Interviewer: Which surface of the target does this binder cover?

Designer: The target is a DUF2750 domain-containing protein, possibly just one domain of it. The binder, a nanobody, covers a loop and nearby strands, along with a helical stretch that mixes greasy and charged side chains. Every structure here, and every gain, loss or tie, is a computational estimate rather than a measurement.

Interviewer: The target sequence is MSTPLEPTMVETIKGYDAEKRFKYLVKEVVTNREIWILIDEHGCVMLNTDDEDCVPVWPNKEFAEAWATGEWDTCKAEAISINKWHSRWTHGLEDDGLAIVVFPNENEDGLVIFPDELDFELKQQAKKSK

The starting nanobody, numbered straight along its chain, is QVQLQESGGGLVQAGGSLRLSCTVSGRTYNYYLIGWFRQAAGKGREFVAAMANRGDRTYHTDSVKGRFTISKDSAKNTMYLQMNSLKPEDTAVYYCAHLELYVDEFTEANVLNWGQGTQVTVSS

Folding the sequences together gives this model.
Amino acid sequence: MSTPLEPTMVETIKGYDAEKRFKYLVKEVVTNREIWILIDEHGCVMLNTDDEDCVPVWPNKEFAEAWATGEWDTCKAEAISINKWHSRWTHGLEDDGLAIVVFPNENEDGLVIFPDELDFELKQQAKKSK
Amino acid sequence: QVQLQESGGGLVQAGGSLRLSCTVSGRTYNYYLIGWFRQAAGKGREFVAAMANRGDRTYHTDSVKGRFTISKDSAKNTMYLQMNSLKPEDTAVYYCAHLELYVDEFTEANVLNWGQGTQVTVSS
Repeated sequence: MSTPLEPTMVETIKGYDAEKRFKYLVKEVVTNREIWILIDEHGCVMLNTDDEDCVPVWPNKEFAEAWATGEWDTCKAEAISINKWHSRWTHGLEDDGLAIVVFPNENEDGLVIFPDELDFELKQQAKKSK
Repeated sequence: QVQLQESGGGLVQAGGSLRLSCTVSGRTYNYYLIGWFRQAAGKGREFVAAMANRGDRTYHTDSVKGRFTISKDSAKNTMYLQMNSLKPEDTAVYYCAHLELYVDEFTEANVLNWGQGTQVTVSS
């Protein structure tokens, strides 16, 4: 179940550094059971880094849409269920040699993590929620 | 606007080879899956092969396995279908197609965008 964030909470999260944004995303994805990407008519958004190409992910629709400016202003946020992320996306990204950049925002890029590592972190968070 | 442009079709004798190309133009910073479908006269479009623009994973339908190879040139945003040991049964219009990621099977229903097609004719 997703609930709109209060404006003061949105402003607080916008101030997070990459590590805090990573921890926030892991908790939100487990709680809401979905992870967000950006898509357009050409496919899933992919970002190039110095070391590897990455798929950016966000904890909710609002933050994904807030990032979708400039070159990406025609993109739409799409939710992927946590079950489909575990069963299909993790393995597909891994097989295609793509990393994940977690919750980039207007101020800085996010942490870069490999798909199996993010998958592990999500599963560990789900155990803590018991 | 992203466009799919096929080339390389033609007439070839049985046992011969052709290489089809599909160039993806427009914005190129997306992660996507490109495939080939073919349509013989009087038939529906059927899946042949597919590959993502990243990685080395490929998919081929059973009837072309071992004879057709999909490959890519990432610098040119171009996908290739190398068709060897061609048979008259391979005669069809070949279509480049932009496919949905991570589907259970490759059918027309999973195609987001089609090229215009290129004719391949294999004479006996």

The opening round pairs Y31D with Y32L in CDR1. Tyr31 makes a backbone hydrogen bond with target Cys44, lies against Met46, Leu93 and Leu98, and hydrogen-bonds to Asp96. Tyr32 only grazes target His42. Does the pair strengthen the binder's hold?

Designer: No, predicted binding gets far weaker, and no reliable pose emerges. An aspartate probably suits a greasy patch beside target Asp96 poorly, but either swap could be responsible.

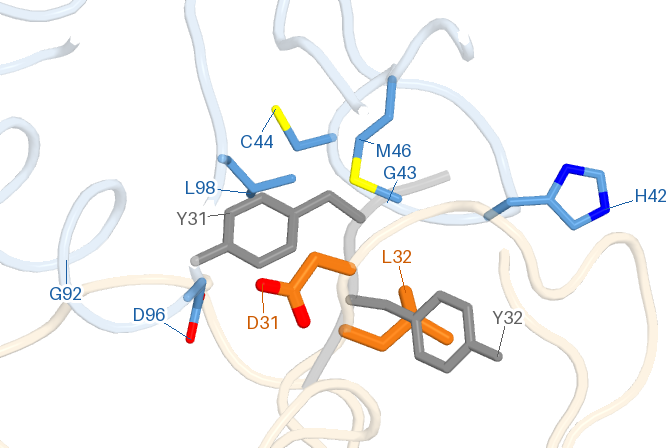
Y31D and Y32L near target His42, Cys44, Met46 and Asp96, with old side chains gray, new ones orange and target residues blue. These views use one predicted model apiece and draw its polar contacts as dashes; a bond that most other predictions lack is treated as absent in the text.

Interviewer: Can you tell me whether Y32W alone, at that light contact with target His42, damages the interface?

Designer: Yes, binding is predicted to suffer, and the pose is again uncertain. The larger ring may not fit, though so faint an original contact explains little.

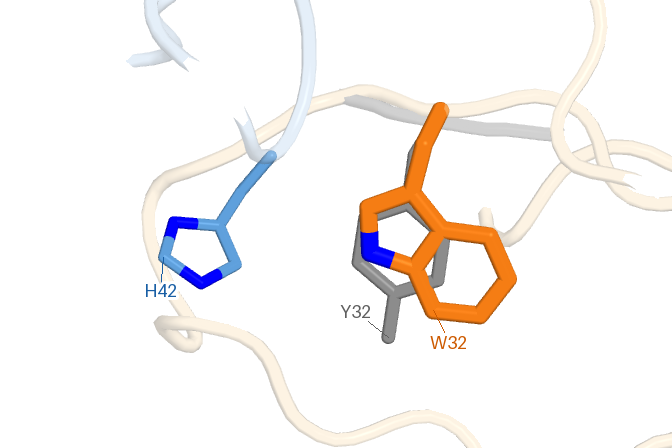
Y32W beside target His42.

Interviewer: Tyr29 rests against target Trp72 and shares a backbone hydrogen bond with Met46, while Ile34 has no lasting contact. Would you expect Y29S with I34M to help the binder engage?

Designer: Yes, it should help, and both swaps enter the current lead. Ser29 only brushes target Met46, Asn48 and Trp72, Met34 makes no stable contact, and binder Arg27 loses its bond to the backbone of target Glu71. The contacts don't explain the gain, and neither swap can be credited alone.

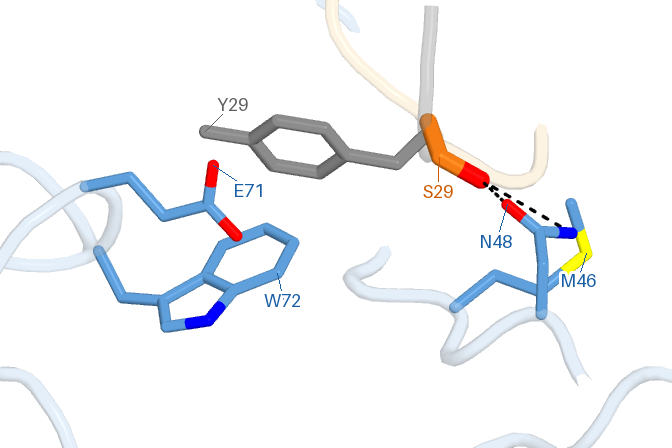
Y29S near target Met46, Asn48, Glu71 and Trp72.

Interviewer: In CDR2, Arg54 forms a salt bridge with target Asp53 and leans on Met46, Asp96 and Leu98. Does R54G tighten the grip?

Designer: No, the modelled grip is far weaker, with no dependable pose. Glycine offers no side chain to cover that patch, and may loosen the loop as well.

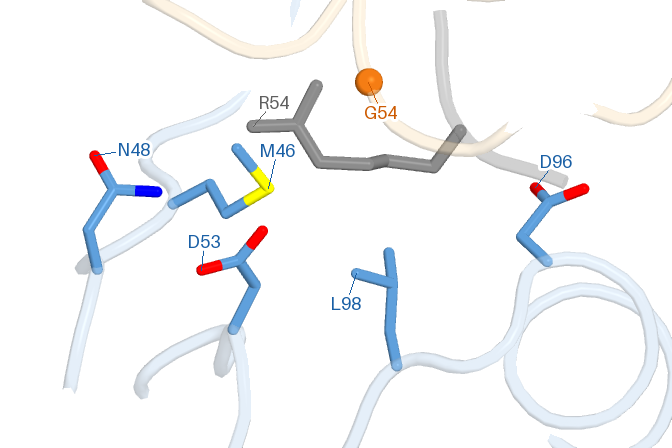
R54G near target Met46, Asp53, Asp96 and Leu98.

Interviewer: Asn30 hydrogen-bonds to target Asp40 and the Gly43 backbone, and touches His42 and Cys44. Would you be able to tell me whether N30G harms the interface?

Designer: It likely benefits binding in the prediction, so it joins the current lead. Gly30 just skims target His42, Cys44 and Met46, but binder Arg27 and Tyr32 gain contacts with His42, and Tyr31 reaches target Trp89. Glycine's flexibility may let CDR1 settle more comfortably.

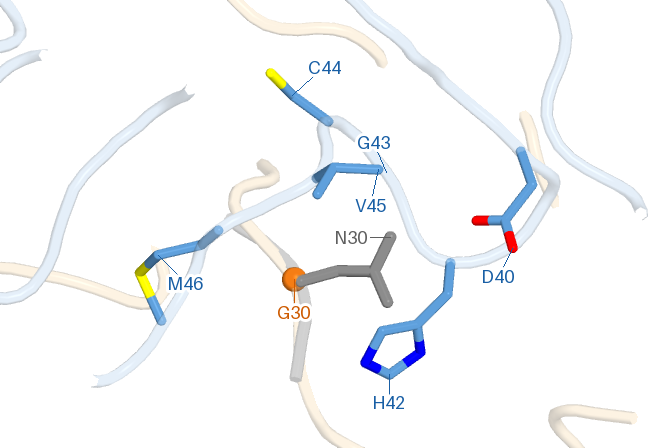
N30G beside the target stretch from Asp40 to Met46.

Interviewer: Tyr31 now touches target Cys44, Met46, Val55, Trp89, Leu93 and Leu98, and still hydrogen-bonds to Asp96. Would you expect Y31F to help?

Designer: No, it should hinder engagement. Phe31 keeps the backbone bond to target Cys44, but loses the Asp96 hydrogen bond and its reach to Val55, Trp89 and Leu93. In this setting, the hydroxyl probably holds the ring in position.

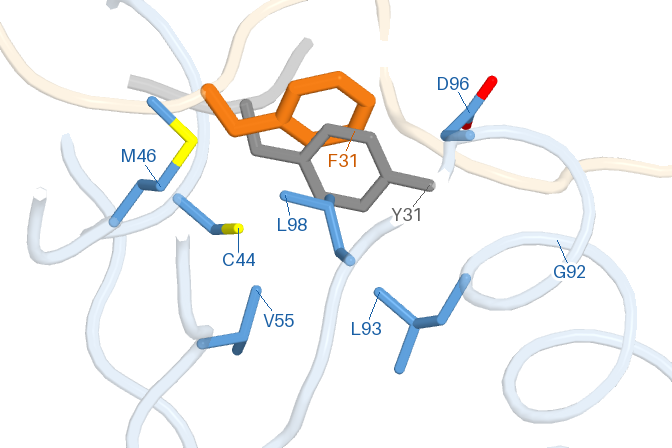
Y31F among target Cys44, Met46, Val55, Leu93, Asp96 and Leu98.

Interviewer: In CDR3, Tyr102 lies along target Arg88, Trp89 and Gly92, with a backbone hydrogen bond to Lys84. Does Y102A strengthen the hold?

Designer: No, computed binding is much weaker, and the binder finds no convincing placement. A flat ring can cover the helix where Gly92 leaves room, and a methyl group presumably cannot.

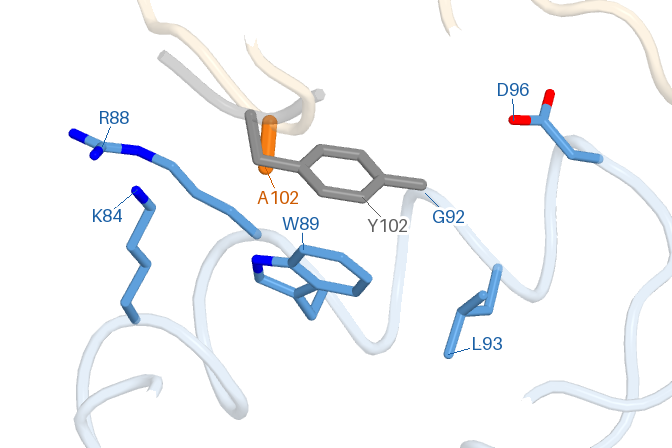
Y102A beside target Lys84, Arg88, Trp89 and Gly92.

Interviewer: Gly55 in CDR2 sits at the edge of contact with target Asp95 and Asp96. Can you say whether G55S damages the interface?

Designer: Yes, predicted binding suffers badly. Ser55 merely grazes target Asp96, while binder Tyr31 slips from Trp89 and Leu93. Even a small side chain here may disturb how Tyr31 sits.

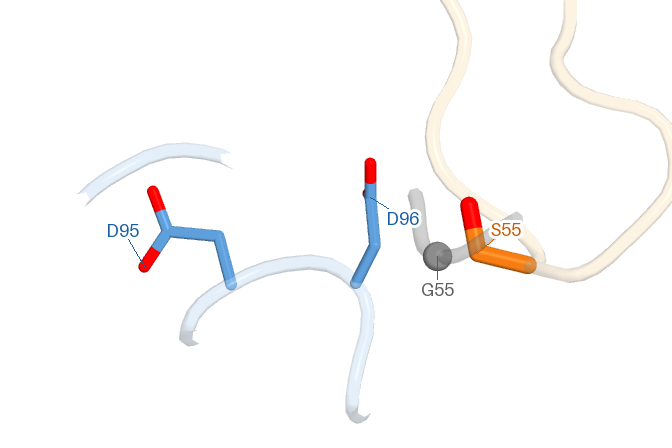
G55S near target Asp95 and Asp96.

Interviewer: Leu101 in CDR3 makes no persistent contact. Would you expect L101P to help the binder engage?

Designer: Yes, it should, and the current lead takes it on. Pro101 nestles against target Cys44 and Trp89. Binder Tyr102 gains hydrogen bonds to the backbone of Gly92 and Leu93, and binder Asp104 forms a salt bridge with target Lys84. Proline's rigid ring may steady CDR3 against the helix.

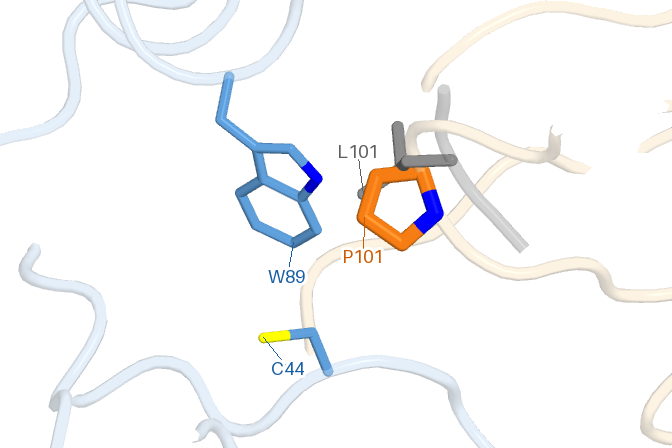
L101P beside target Cys44 and Trp89.

Interviewer: Take Y31K with P101L. Tyr31 sits among target Met46, Trp89, Leu93, Asp96 and Leu98, and Pro101 meets Cys44 and Trp89. Does this strengthen binding?

Designer: No, it is predicted to be far weaker, without a trustworthy pose. The previous lead worked with Leu101 in the models and differs from this design only at position 31, which points to lysine. Its charge probably suits the greasy surroundings poorly, even with target Asp96 nearby.

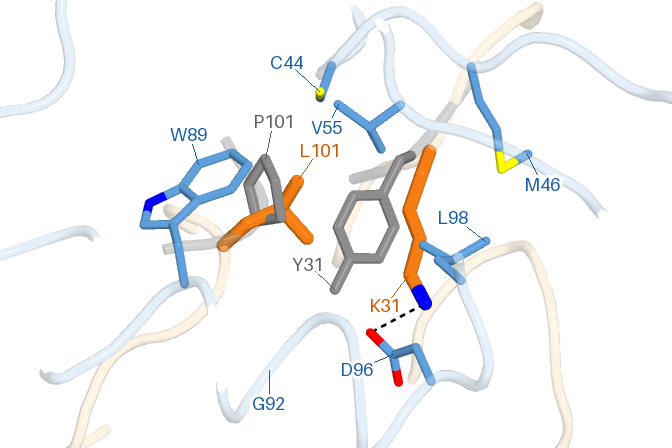
Y31K and P101L near target Cys44, Met46, Trp89, Asp96 and Leu98.

Interviewer: With Pro101 in place, Gly55 just brushes target Asp96. Can you tell me whether G55S is damaging in this background?

Designer: Yes, modelled binding again drops sharply. Ser55 does hydrogen-bond to target Asp96, but binder Tyr31 loses Trp89, and binder Asp104 loses its bridge to Lys84. The new bond apparently cannot pay for shifting the other loops.

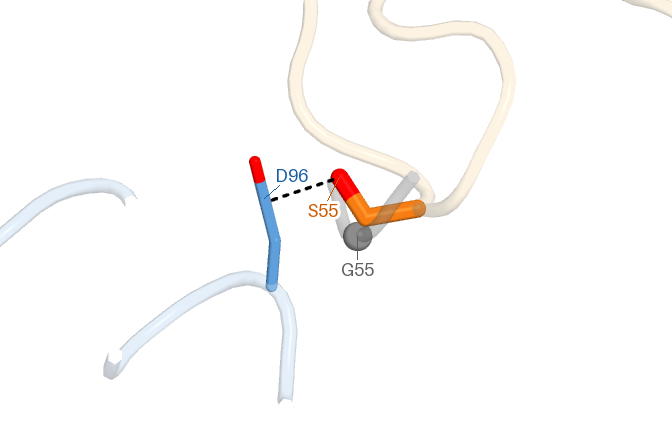
G55S beside target Asp96.

Interviewer: Ala52 lightly touches target Asp96, while Arg54 bridges to Asp53 and contacts Asp96 and Leu98. Would you expect A52H with R54M to help?

Designer: No, predicted engagement seems about the same, so the current lead stands. His52 only skims target Asp96, and Met54 lies against Met46, Asp53 and Leu98 with no salt bridge. Set beside R54G, this suggests length matters more than charge at position 54, although His52 could be compensating.

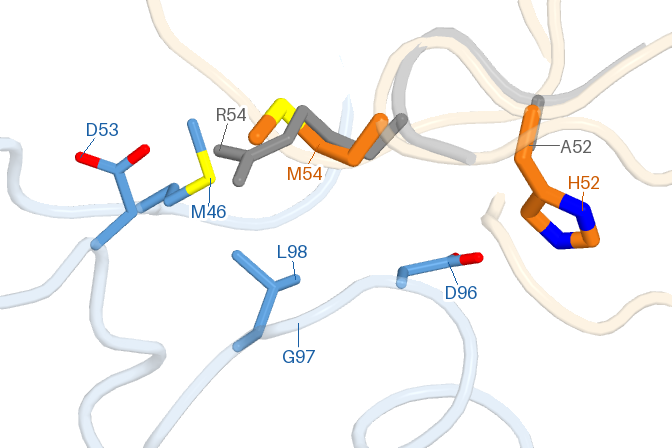
A52H and R54M near target Met46, Asp53, Asp96 and Leu98.

Interviewer: Leu33 in CDR1 has no regular contact with the target. Does L33E strengthen the hold?

Designer: Yes, it strengthens predicted binding and becomes part of the current lead. Glu33 sits near target Asp96, a like charge that would normally repel it. Binder Tyr102 gains contact with target Leu93 and Asp96, and binder Arg57 with Asp95, while Tyr31 loses Trp89 and Leu93. The loops may be repacking, but these contacts don't clearly explain the gain.

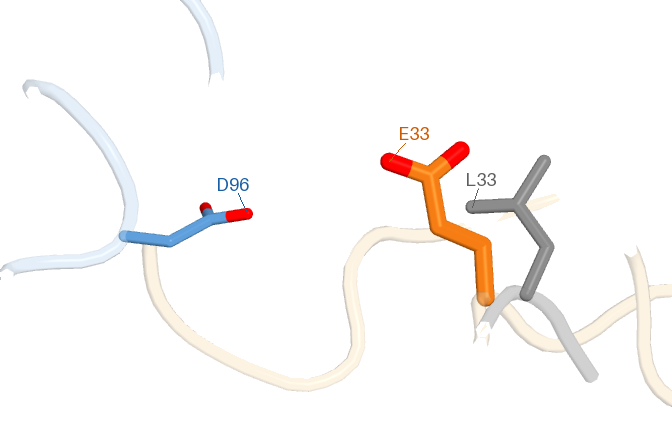
L33E near target Asp96.

Interviewer: Now Y31A with G55S. Tyr31 bonds to target Cys44 and Asp96 and touches Met46 and Leu98, while Gly55 grazes Asp95 and Asp96. Can you tell me whether the pair hurts the interface?

Designer: Predicted binding holds at about the same level, and the current lead is unchanged. Ala31 keeps only the backbone bond to target Cys44. Ser55 touches Asp95 and hydrogen-bonds to Asp96, and binder His98 and Asn113 bond to the backbone of target Glu41. Serine may fit once the tyrosine stops competing for Asp96, though Glu33 is also new since the earlier G55S rounds. So Tyr31 is not indispensable in every setting.

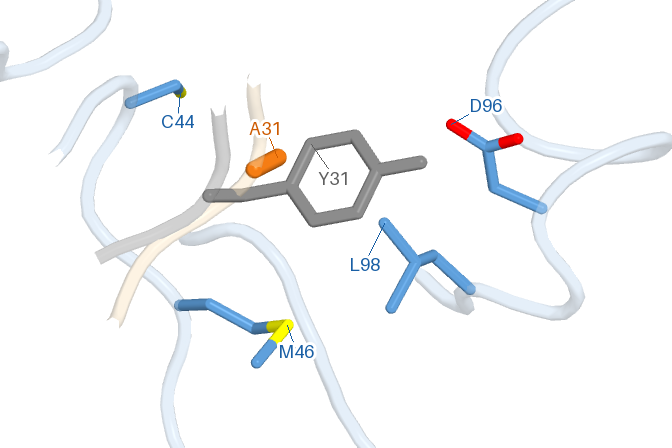
Y31A near target Cys44, Met46, Asp96 and Leu98.

Interviewer: Ala52 still sits lightly against target Asp96. Would you expect A52N to help engagement?

Designer: No, it should hinder it. Asn52 hydrogen-bonds to target Asp96, but binder Arg54 loses its contact and salt bridge with Asp53, and binder Leu112 leaves target Glu41. Since histidine was tolerated alongside Met54, size alone is an unlikely cause. The new bond may pull CDR2 out of position.

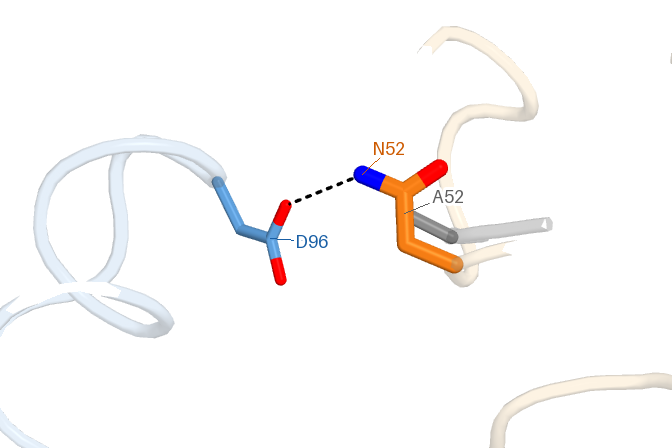
A52N beside target Asp96.

Interviewer: Which design comes out best overall?

Designer: The one carrying Y29S, N30G, L33E, I34M and L101P. It is predicted to bind far better than the start, with a confidently modelled interface. Its sequence is QVQLQESGGGLVQAGGSLRLSCTVSGRTSGYYEMGWFRQAAGKGREFVAAMANRGDRTYHTDSVKGRFTISKDSAKNTMYLQMNSLKPEDTAVYYCAHLEPYVDEFTEANVLNWGQGTQVTVSS

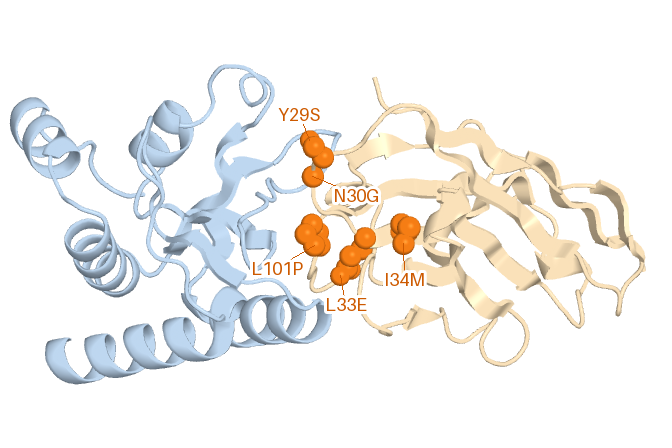
The whole final complex, with the target pale blue, the binder pale orange and side chains that differ from the start as orange spheres.

Interviewer: What does this target want from a binder?

Designer: The predictions favor covering two neighboring patches. Along the target helix, they favor a broad ring at binder position 102 over Arg88, Trp89 and Gly92, with proline at 101 against Trp89. Around target Met46 and Leu98, they favor a long side chain at 54, and tyrosine at 31 bonding to the Cys44 backbone and to Asp96. At the edges, the best design pairs binder Arg57 with target Asp95 and Asp96, and binder Asp104 with target Arg88, though neither position is varied here.

They also favor glycine at binder position 30, glutamate at 33, and Ser29 together with Met34. They argue against a charge at 31, tryptophan at 32, stripping the side chain from 54 or 102, and serine at 55 while Tyr31 is present. An extra hydrogen bond to target Asp96 from position 52 or 55 brings no predicted gain in any of these rounds, so judge each new bond by what it displaces.